The target was a Toprim domain-containing protein from Desulfurobacterium, possibly a single domain of it: MEREKQRKLKLWLMELKNFINRTENTIIVVEGKRDKIALKKFGIDRVYPLKGKGFHDFAQILSDEIKPQSIILITDFDPEGEIIFQKLQKIFSRYNLPIDTSFREELRKTGIKFVEEIPKRIFK

The starting binder was a nanobody, numbered here sequentially along its chain: QVQLVESGGGLVQPRGSLRLSCAASGFTFSLYIMSWYRQAPGKEREMVSTISYMGFFTNYSDSVKGRFTISRDNAKNTVYLHMNSLKPEDTAVYYCNARNNRGNPWGQGTQVTVSS

The two are predicted to dock like this:
Amino acid sequence: MEREKQRKLKLWLMELKNFINRTENTIIVVEGKRDKIALKKFGIDRVYPLKGKGFHDFAQILSDEIKPQSIILITDFDPEGEIIFQKLQKIFSRYNLPIDTSFREELRKTGIKFVEEIPKRIFK
Amino acid sequence: QVQLVESGGGLVQPRGSLRLSCAASGFTFSLYIMSWYRQAPGKEREMVSTISYMGFFTNYSDSVKGRFTISRDNAKNTVYLHMNSLKPEDTAVYYCNARNNRGNPWGQGTQVTVSS
Repeated sequence: MEREKQRKLKLWLMELKNFINRTENTIIVVEGKRDKIALKKFGIDRVYPLKGKGFHDFAQILSDEIKPQSIILITDFDPEGEIIFQKLQKIFSRYNLPIDTSFREELRKTGIKFVEEIPKRIFK
Repeated sequence: QVQLVESGGGLVQPRGSLRLSCAASGFTFSLYIMSWYRQAPGKEREMVSTISYMGFFTNYSDSVKGRFTISRDNAKNTVYLHMNSLKPEDTAVYYCNARNNRGNPWGQGTQVTVSS
């Protein structure tokens, strides 16, 4: 059970990195700086934390300036993270931003509750 | 031109097996989540199975779990649905679907009929 969840998490990282490499301008949106640091440990660099940003202001910058090919939304699976996810989907959709929710859906199946835990689960 | 072409449907006896195929063209196949949906007469179209970009993650509806297997071959731009232990309630038109943040194309469907 624990080894199977770790294996799924490793596969999830492989699929994420492969997807990023096959696209020209994909960004990942996470809740905070600790999540960004966690993903950086695996060479995932284009990660934008939400903390300290207004969601509409951030959506405007993405829409007008960054213009990503894909936006991968990854928030934590606690109640607050689920609420943030729903709000972001609604707001980003109003700006016609190219949202991907599939990576978060598959991350849930690995048993992770907090994105910042990924290094601990992989490196133990 | 974006195109999804299903094949492999037909008439089969209960407890029989079929393999459906969906050949994709006109888009970068490996950047799309692939799915099978089905629609029985008088019912709404329902999800049967989904498969992630490299095939590492799959989902199944409860009604087909343990009997159906989705797979994909990104080198051949093809997604498959292996259907085993078929039942009359599996009778439907089966549709191939590709989805990402920019598009959601559908195939035209292939009929699967399981005789009662």

All structures and changes in binding described here were computed, and none was measured.

The first step replaced F with M at position 57, in the binder's CDR2 loop. The phenylalanine had lain against K8, L11, W12 and E106 of the target. Predicted affinity rose sharply, and the variant became the parent. The methionine kept W12 and E106 and reached target E15, with which binder S52 and Y53 also gained contacts, while CDR1 lost some of its own. A slim, flexible side chain probably let CDR2 settle more closely around E15 than a rigid ring allowed.

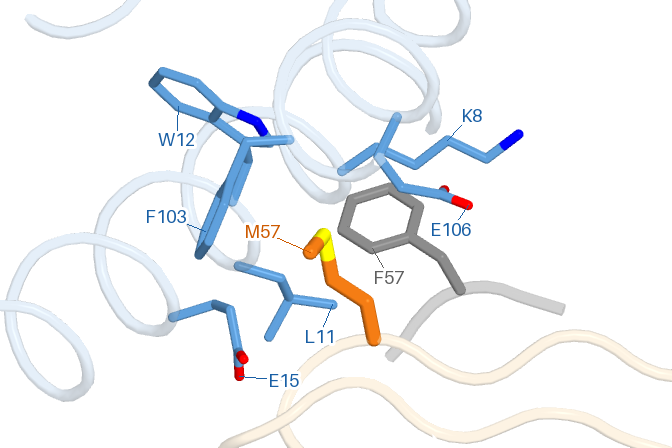
F to M at position 57, with the old side chain in gray, the new in orange, and target residues including W12, E15 and E106 in blue. These views use one predicted model apiece and draw its polar contacts as dashes; the discussion ignores those that don't recur across predictions.

The second step changed M to R at position 57, where the methionine touched target W12, E15 and E106. This was predicted to be very damaging, and the parent was kept. The variant could not be placed reliably on the target. Arginine might seem a natural partner for the glutamates, but its charged tip may have been hard to accommodate in a partly nonpolar site beside W12.

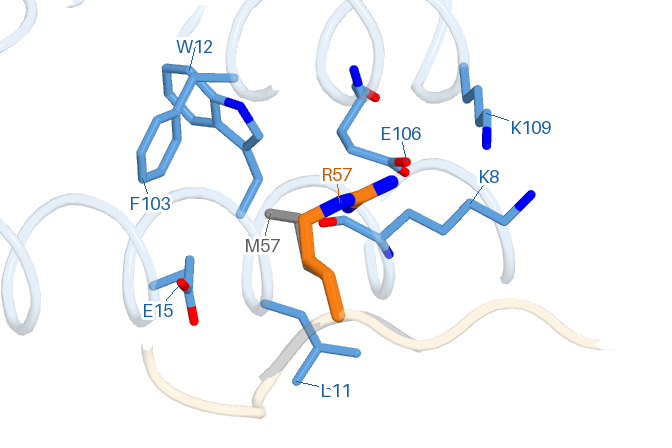
M to R at position 57, overlaid on the parent's pose near target W12, E15, E106 and K109.

Next came N to R at position 101, in CDR3. The asparagine had rested on P98 and I99 in a target loop. The modelled interaction got much weaker, so the replacement was dropped. Arginine retained only P98, which suggests that its long, charged side chain could not lie as closely along the loop.

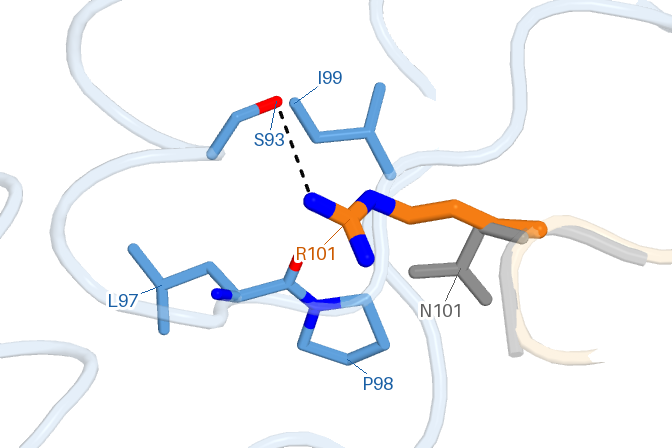
N to R at position 101, beside target S93, L97, P98 and I99.

The fourth step combined L to F at position 31, in CDR1, with M to I at position 54, in CDR2. The leucine had touched target F19 and Q69. The methionine had lain along E15, N18, F19 and R22 of a target helix, its backbone hydrogen-bonded to E15. Predicted affinity was lower, and neither replacement was kept. Isoleucine preserved the methionine's contacts, whereas phenylalanine traded F19 for T23. Either leaving F19 or placing a branched side chain against the helix could have been the cost.

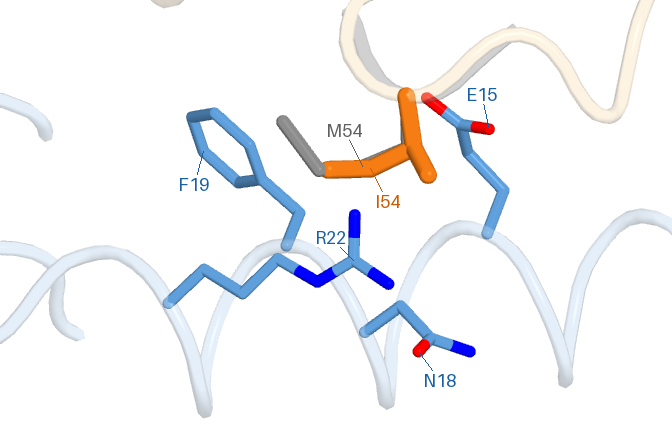
M to I at position 54, with target E15, N18, F19 and R22.

The fifth step was S to E at position 52, a CDR2 serine that sat against target E15 and hydrogen-bonded to it. Predicted affinity fell steeply, and the parent stood. No dependable model of the complex emerged. The likely trouble was that a small hydrogen-bond donor had given way to a larger, negative side chain right beside another negative charge.

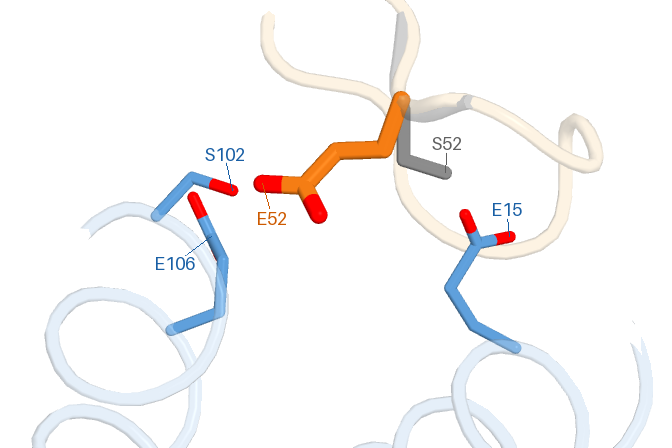
S to E at position 52, superimposed on the parent's pose with target E15, S102 and E106.

The sixth step made two replacements in CDR2, M to L at position 54 and F to Y at position 56. The methionine had contacted target E15, N18, F19 and R22, and the phenylalanine M14, E15 and N18, each also bonding to E15 through its backbone. The pair was predicted to be advantageous, and both entered the parent. Those contacts all survived, and the tyrosine added a hydrogen bond to target N18. A hydroxyl that finds a partner without disturbing its ring is a plausible source of the gain, but leucine may also have helped, and neither was tried alone.

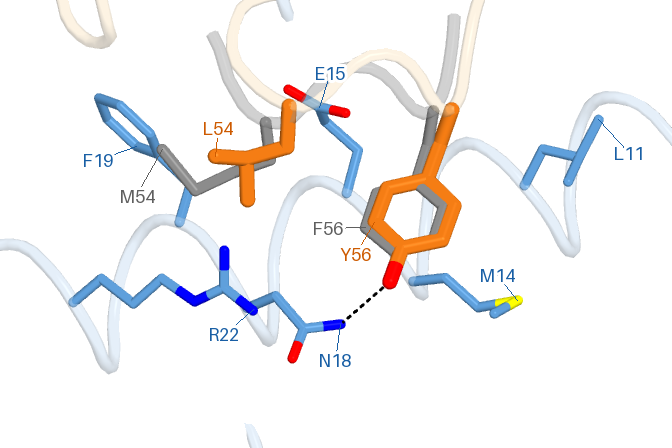
M to L at position 54 and F to Y at position 56, with target residues including M14, E15, N18 and F19.

The seventh step changed N to I at position 101. In this parent the asparagine touched target P98 and I99 and hydrogen-bonded to S70 and the backbone of P98. The replacement was expected to reduce affinity and was set aside. Isoleucine lay against S70, P98 and I99 without those hydrogen bonds, and the backbone bond from binder G55 to target E15 also disappeared. Its modest nonpolar surface apparently did not repay the loss.

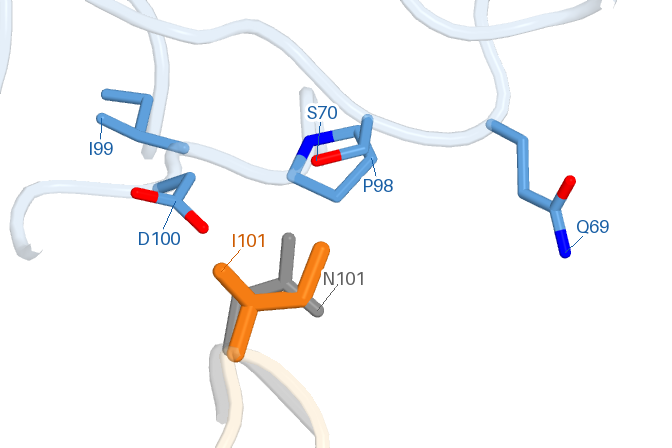
N to I at position 101, near target Q69, S70, P98, I99 and D100.

In the eighth step, R became L at position 99 of the binder's CDR3. The arginine had no consistent contact with the target. Predicted affinity was far lower, and arginine stayed. The variant had no trustworthy bound arrangement, and the parent's contacts did not explain why. The arginine may have supported the shape of CDR3 or supplied a useful positive charge.

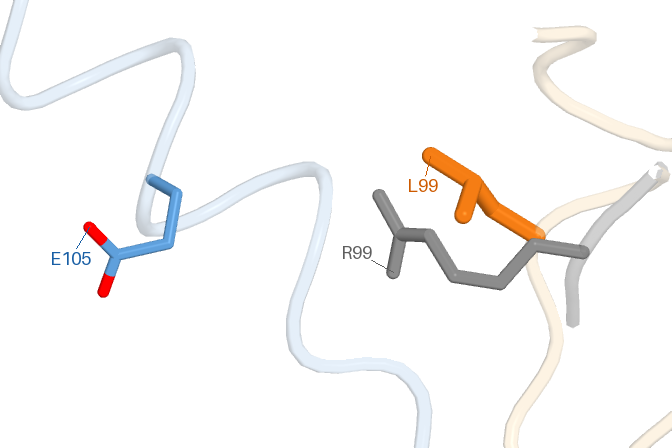
R to L at position 99, shown with target E105.

The ninth step tried Y to W at position 56. The tyrosine had covered target M14, E15 and N18, with a hydrogen bond to N18 and a backbone bond to E15. The modelled interaction became far weaker, leaving the parent unchanged. With no reliable placement there were no new contacts to read. Tryptophan is wider than tyrosine and lacks its hydroxyl, so it may have fitted the helix poorly while giving up the bond to N18.

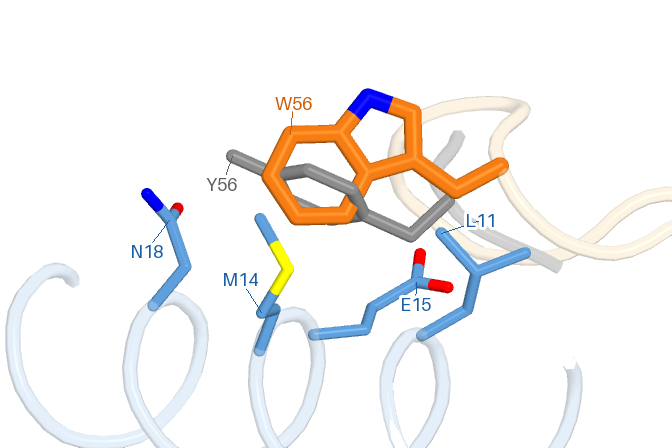
Y to W at position 56, beside target L11, M14, E15 and N18.

The tenth step paired L to V at position 54 with Y to W at position 56. Between them, the old residues had covered target M14, E15, N18, F19 and R22. Predicted affinity fell a long way, and both replacements were discarded. The binder's position on the target was again uncertain. Tryptophan alone had already produced such a result, so little could be learned about valine except that it offered no rescue.

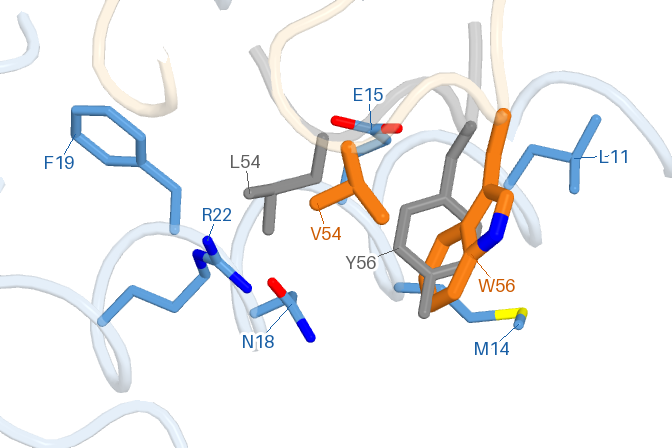
L to V at position 54 and Y to W at position 56, with target residues including M14, E15, N18 and R22.

The eleventh step brought L to N at position 54 and, in CDR3, R to N at position 102. The leucine had leaned on target E15, N18, F19 and R22, while the arginine hydrogen-bonded to the backbone of target Q69. Together the replacements were predicted to be severely damaging, and they were not kept. The model gave no settled complex. A small polar amide would probably cover F19 poorly, and the shorter side chain at 102 might not reach Q69, but the two effects could not be separated.

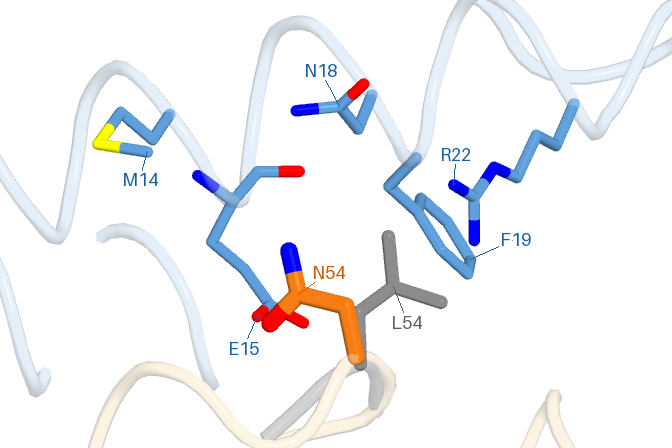
L to N at position 54, laid over the parent's pose with target M14, E15, N18, F19 and R22.

The twelfth step joined Y to W at position 56 with R to K at position 99. The tyrosine had engaged target M14, E15 and N18, and the arginine had no regular partner on the target. Predicted affinity was much lower, so the parent remained. No bound position could be assigned with confidence. The tryptophan was probably enough to account for this, which left open whether lysine could stand in for arginine.

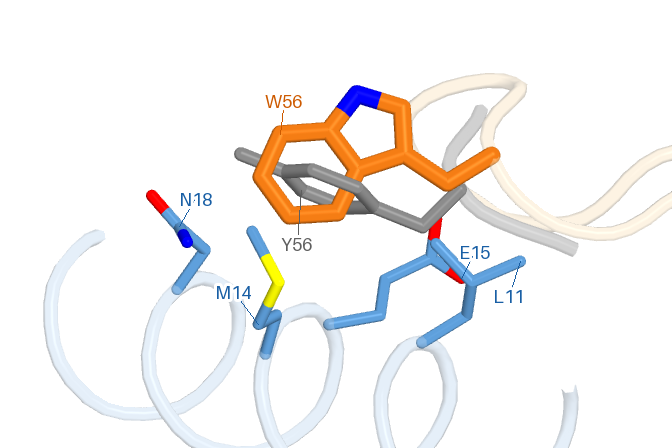
Y to W at position 56, with target L11, M14, E15 and N18.

The thirteenth step, M to F at position 57, restored the starting residue. By now the methionine nestled among target L11, W12, E15, F103 and E106. The reversal was expected to reduce affinity greatly, and methionine was retained. Phenylalanine kept L11, W12 and E106 but missed E15 and F103. Binder S52 and G55 each lost a contact with E15 as well, although binder L31 gained target T23. This supported the idea that the ring hindered the fit of the surrounding loop.

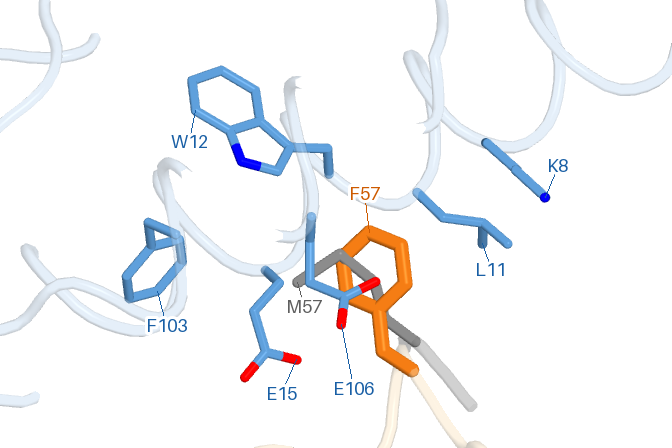
M to F at position 57, among target K8, L11, W12, E15, F103 and E106.

The fourteenth step was N to F at position 101, replacing the asparagine that bonded to target S70 and the P98 backbone and touched P98 and I99. Predicted affinity fell sharply, and the variant was dropped. The ring met target F19, Q69, S70 and P98, leaving I99 and making no hydrogen bonds. CDR1 gained contacts with target R22, but binder S52, Y53 and L54 lost close contact with E15, D100 and F19, respectively. The binder seemed to have shifted at the expense of CDR2.

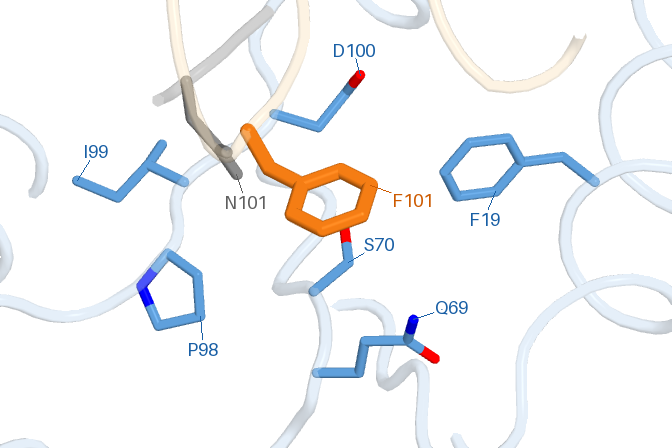
N to F at position 101, with target residues including F19, Q69, S70 and P98.

The fifteenth step changed N to W at position 101, removing the same asparagine from its place by target S70, P98 and I99. The modelled interaction got stronger, and this variant became the parent. Tryptophan spread over S70, P98 and I99 and extended to D100. Like isoleucine, it gave up the asparagine's hydrogen bonds and the bond from binder G55 to target E15. Its broad face probably covered enough of the loop to compensate, whereas isoleucine covered less and phenylalanine and arginine had slipped off I99.

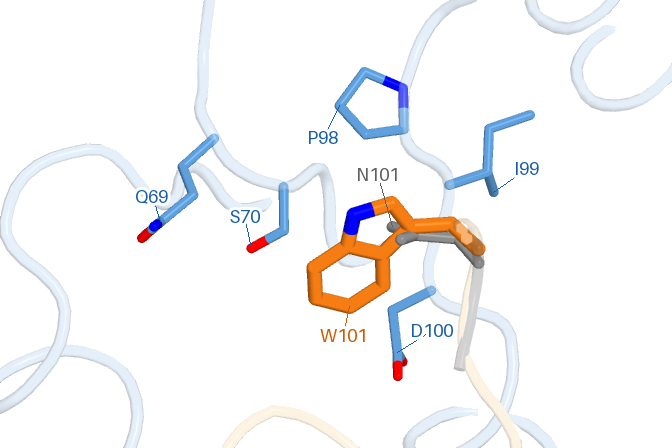
N to W at position 101, beside target Q69, S70, P98, I99 and D100.

The sixteenth step combined Y to Q at position 53 with Y to W at position 56, both in CDR2. Binder Y53 had lain against target F19, D100 and F103, hydrogen-bonding to D100 and, through its backbone, to E15. Y56 had touched M14, E15 and N18. The pair was predicted to be highly damaging and was rejected. Glutamine kept F19, F103 and the backbone bond and found a hydrogen bond to target S102, but lost D100, while the new tryptophan lost N18. Elsewhere, binder M57, N59 and W101 parted from target F103, K109 and D100, respectively. The interface appeared to have loosened broadly, though glutamine's share was unclear given the earlier results with tryptophan at 56.

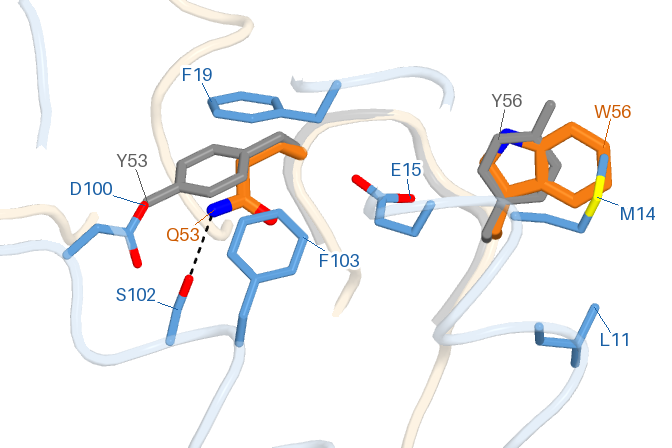
Y to Q at position 53 and Y to W at position 56, with target residues including E15, F19, D100, S102 and F103.

The seventeenth step tried Y to E at position 53, where the tyrosine bridged target F19, D100 and F103. Predicted affinity was far lower, and tyrosine stayed. The variant lacked a credible bound pose. Glutamate would remove an aromatic ring from beside the two phenylalanines and bring a negative charge near D100, both plausible penalties.

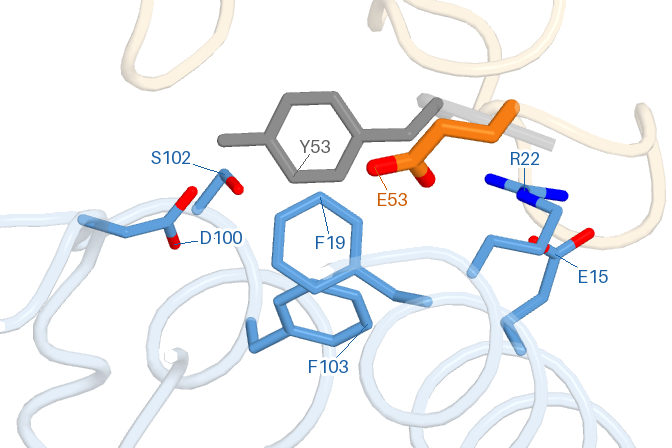
Y to E at position 53, near target E15, F19, R22, D100, S102 and F103.

The eighteenth step repeated M to F at position 57, now in the parent carrying W101. The methionine still touched target L11, W12, E15, F103 and E106. Predicted affinity again fell heavily, and the parent was kept. The ring reached K8 but lost E15 and F103. Binder Y56 gained target L11 and W101 gained F19, yet S52, L54 and Y56 no longer sat snugly against E15, F19 and N18, respectively. The new contacts apparently could not make up for a poorer seat on the helix.

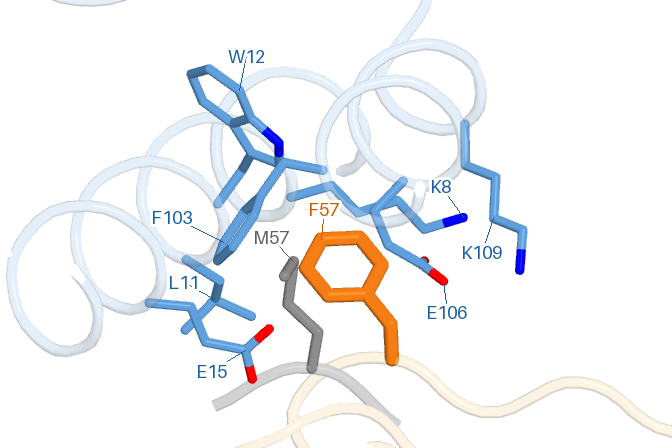
M to F at position 57, with target residues including K8, W12, E15, F103 and E106.

The nineteenth step changed S to G at position 30, a CDR1 residue that only grazed target F19. The replacement was predicted to be tolerated, with essentially no change, and it was not carried forward. Glycine brushed F19 just as lightly, suggesting that the serine side chain contributed little.

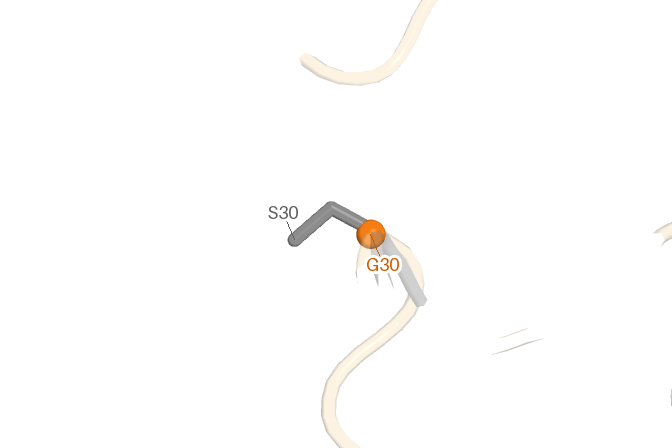
S to G at position 30, with no target residue near enough to be drawn.

The best design was therefore the parent made in the fifteenth step. It carried M to L at position 54, F to Y at position 56, F to M at position 57 and N to W at position 101. Its predicted affinity was far higher than the starting binder's, and its interface was modelled with confidence.

Its sequence was: QVQLVESGGGLVQPRGSLRLSCAASGFTFSLYIMSWYRQAPGKEREMVSTISYLGYMTNYSDSVKGRFTISRDNAKNTVYLHMNSLKPEDTAVYYCNARNWRGNPWGQGTQVTVSS

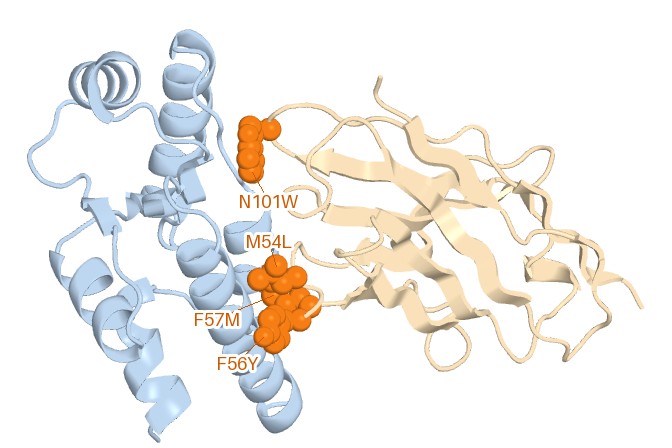
The whole final complex, with the target in pale blue, the binder in pale orange and the side chains that differ from the start as orange spheres.

Taken together, the predictions favored a binder whose CDR2 fitted closely around target E15 and its helix. That meant a small hydrogen-bonding serine at 52, a tyrosine at 53 to meet target F19, F103 and D100, and a nonpolar residue such as leucine at 54. It also meant a tyrosine at 56 able to bond to target N18, and a flexible methionine at 57 beside target W12 and F103. In CDR3, they favored a broad tryptophan at 101, lying across target S70 and the loop from P98 to D100. Arginine at 99 also appeared worth keeping, and in the final model it formed a salt bridge with target E105. Binder L31, I33 and N59 added contacts whose separate value was not tested, while position 30 accepted glycine.

The predictions disfavored glutamate at 52 or 53, near the target's own acidic residues, as well as phenylalanine or arginine at 57, tryptophan at 56 and leucine at 99. At 101, bulk or nonpolar character alone was not enough, since arginine, isoleucine and phenylalanine all lowered predicted affinity. Contacts gained elsewhere did not pay in these models when they came with a looser fit of CDR2 against the helix.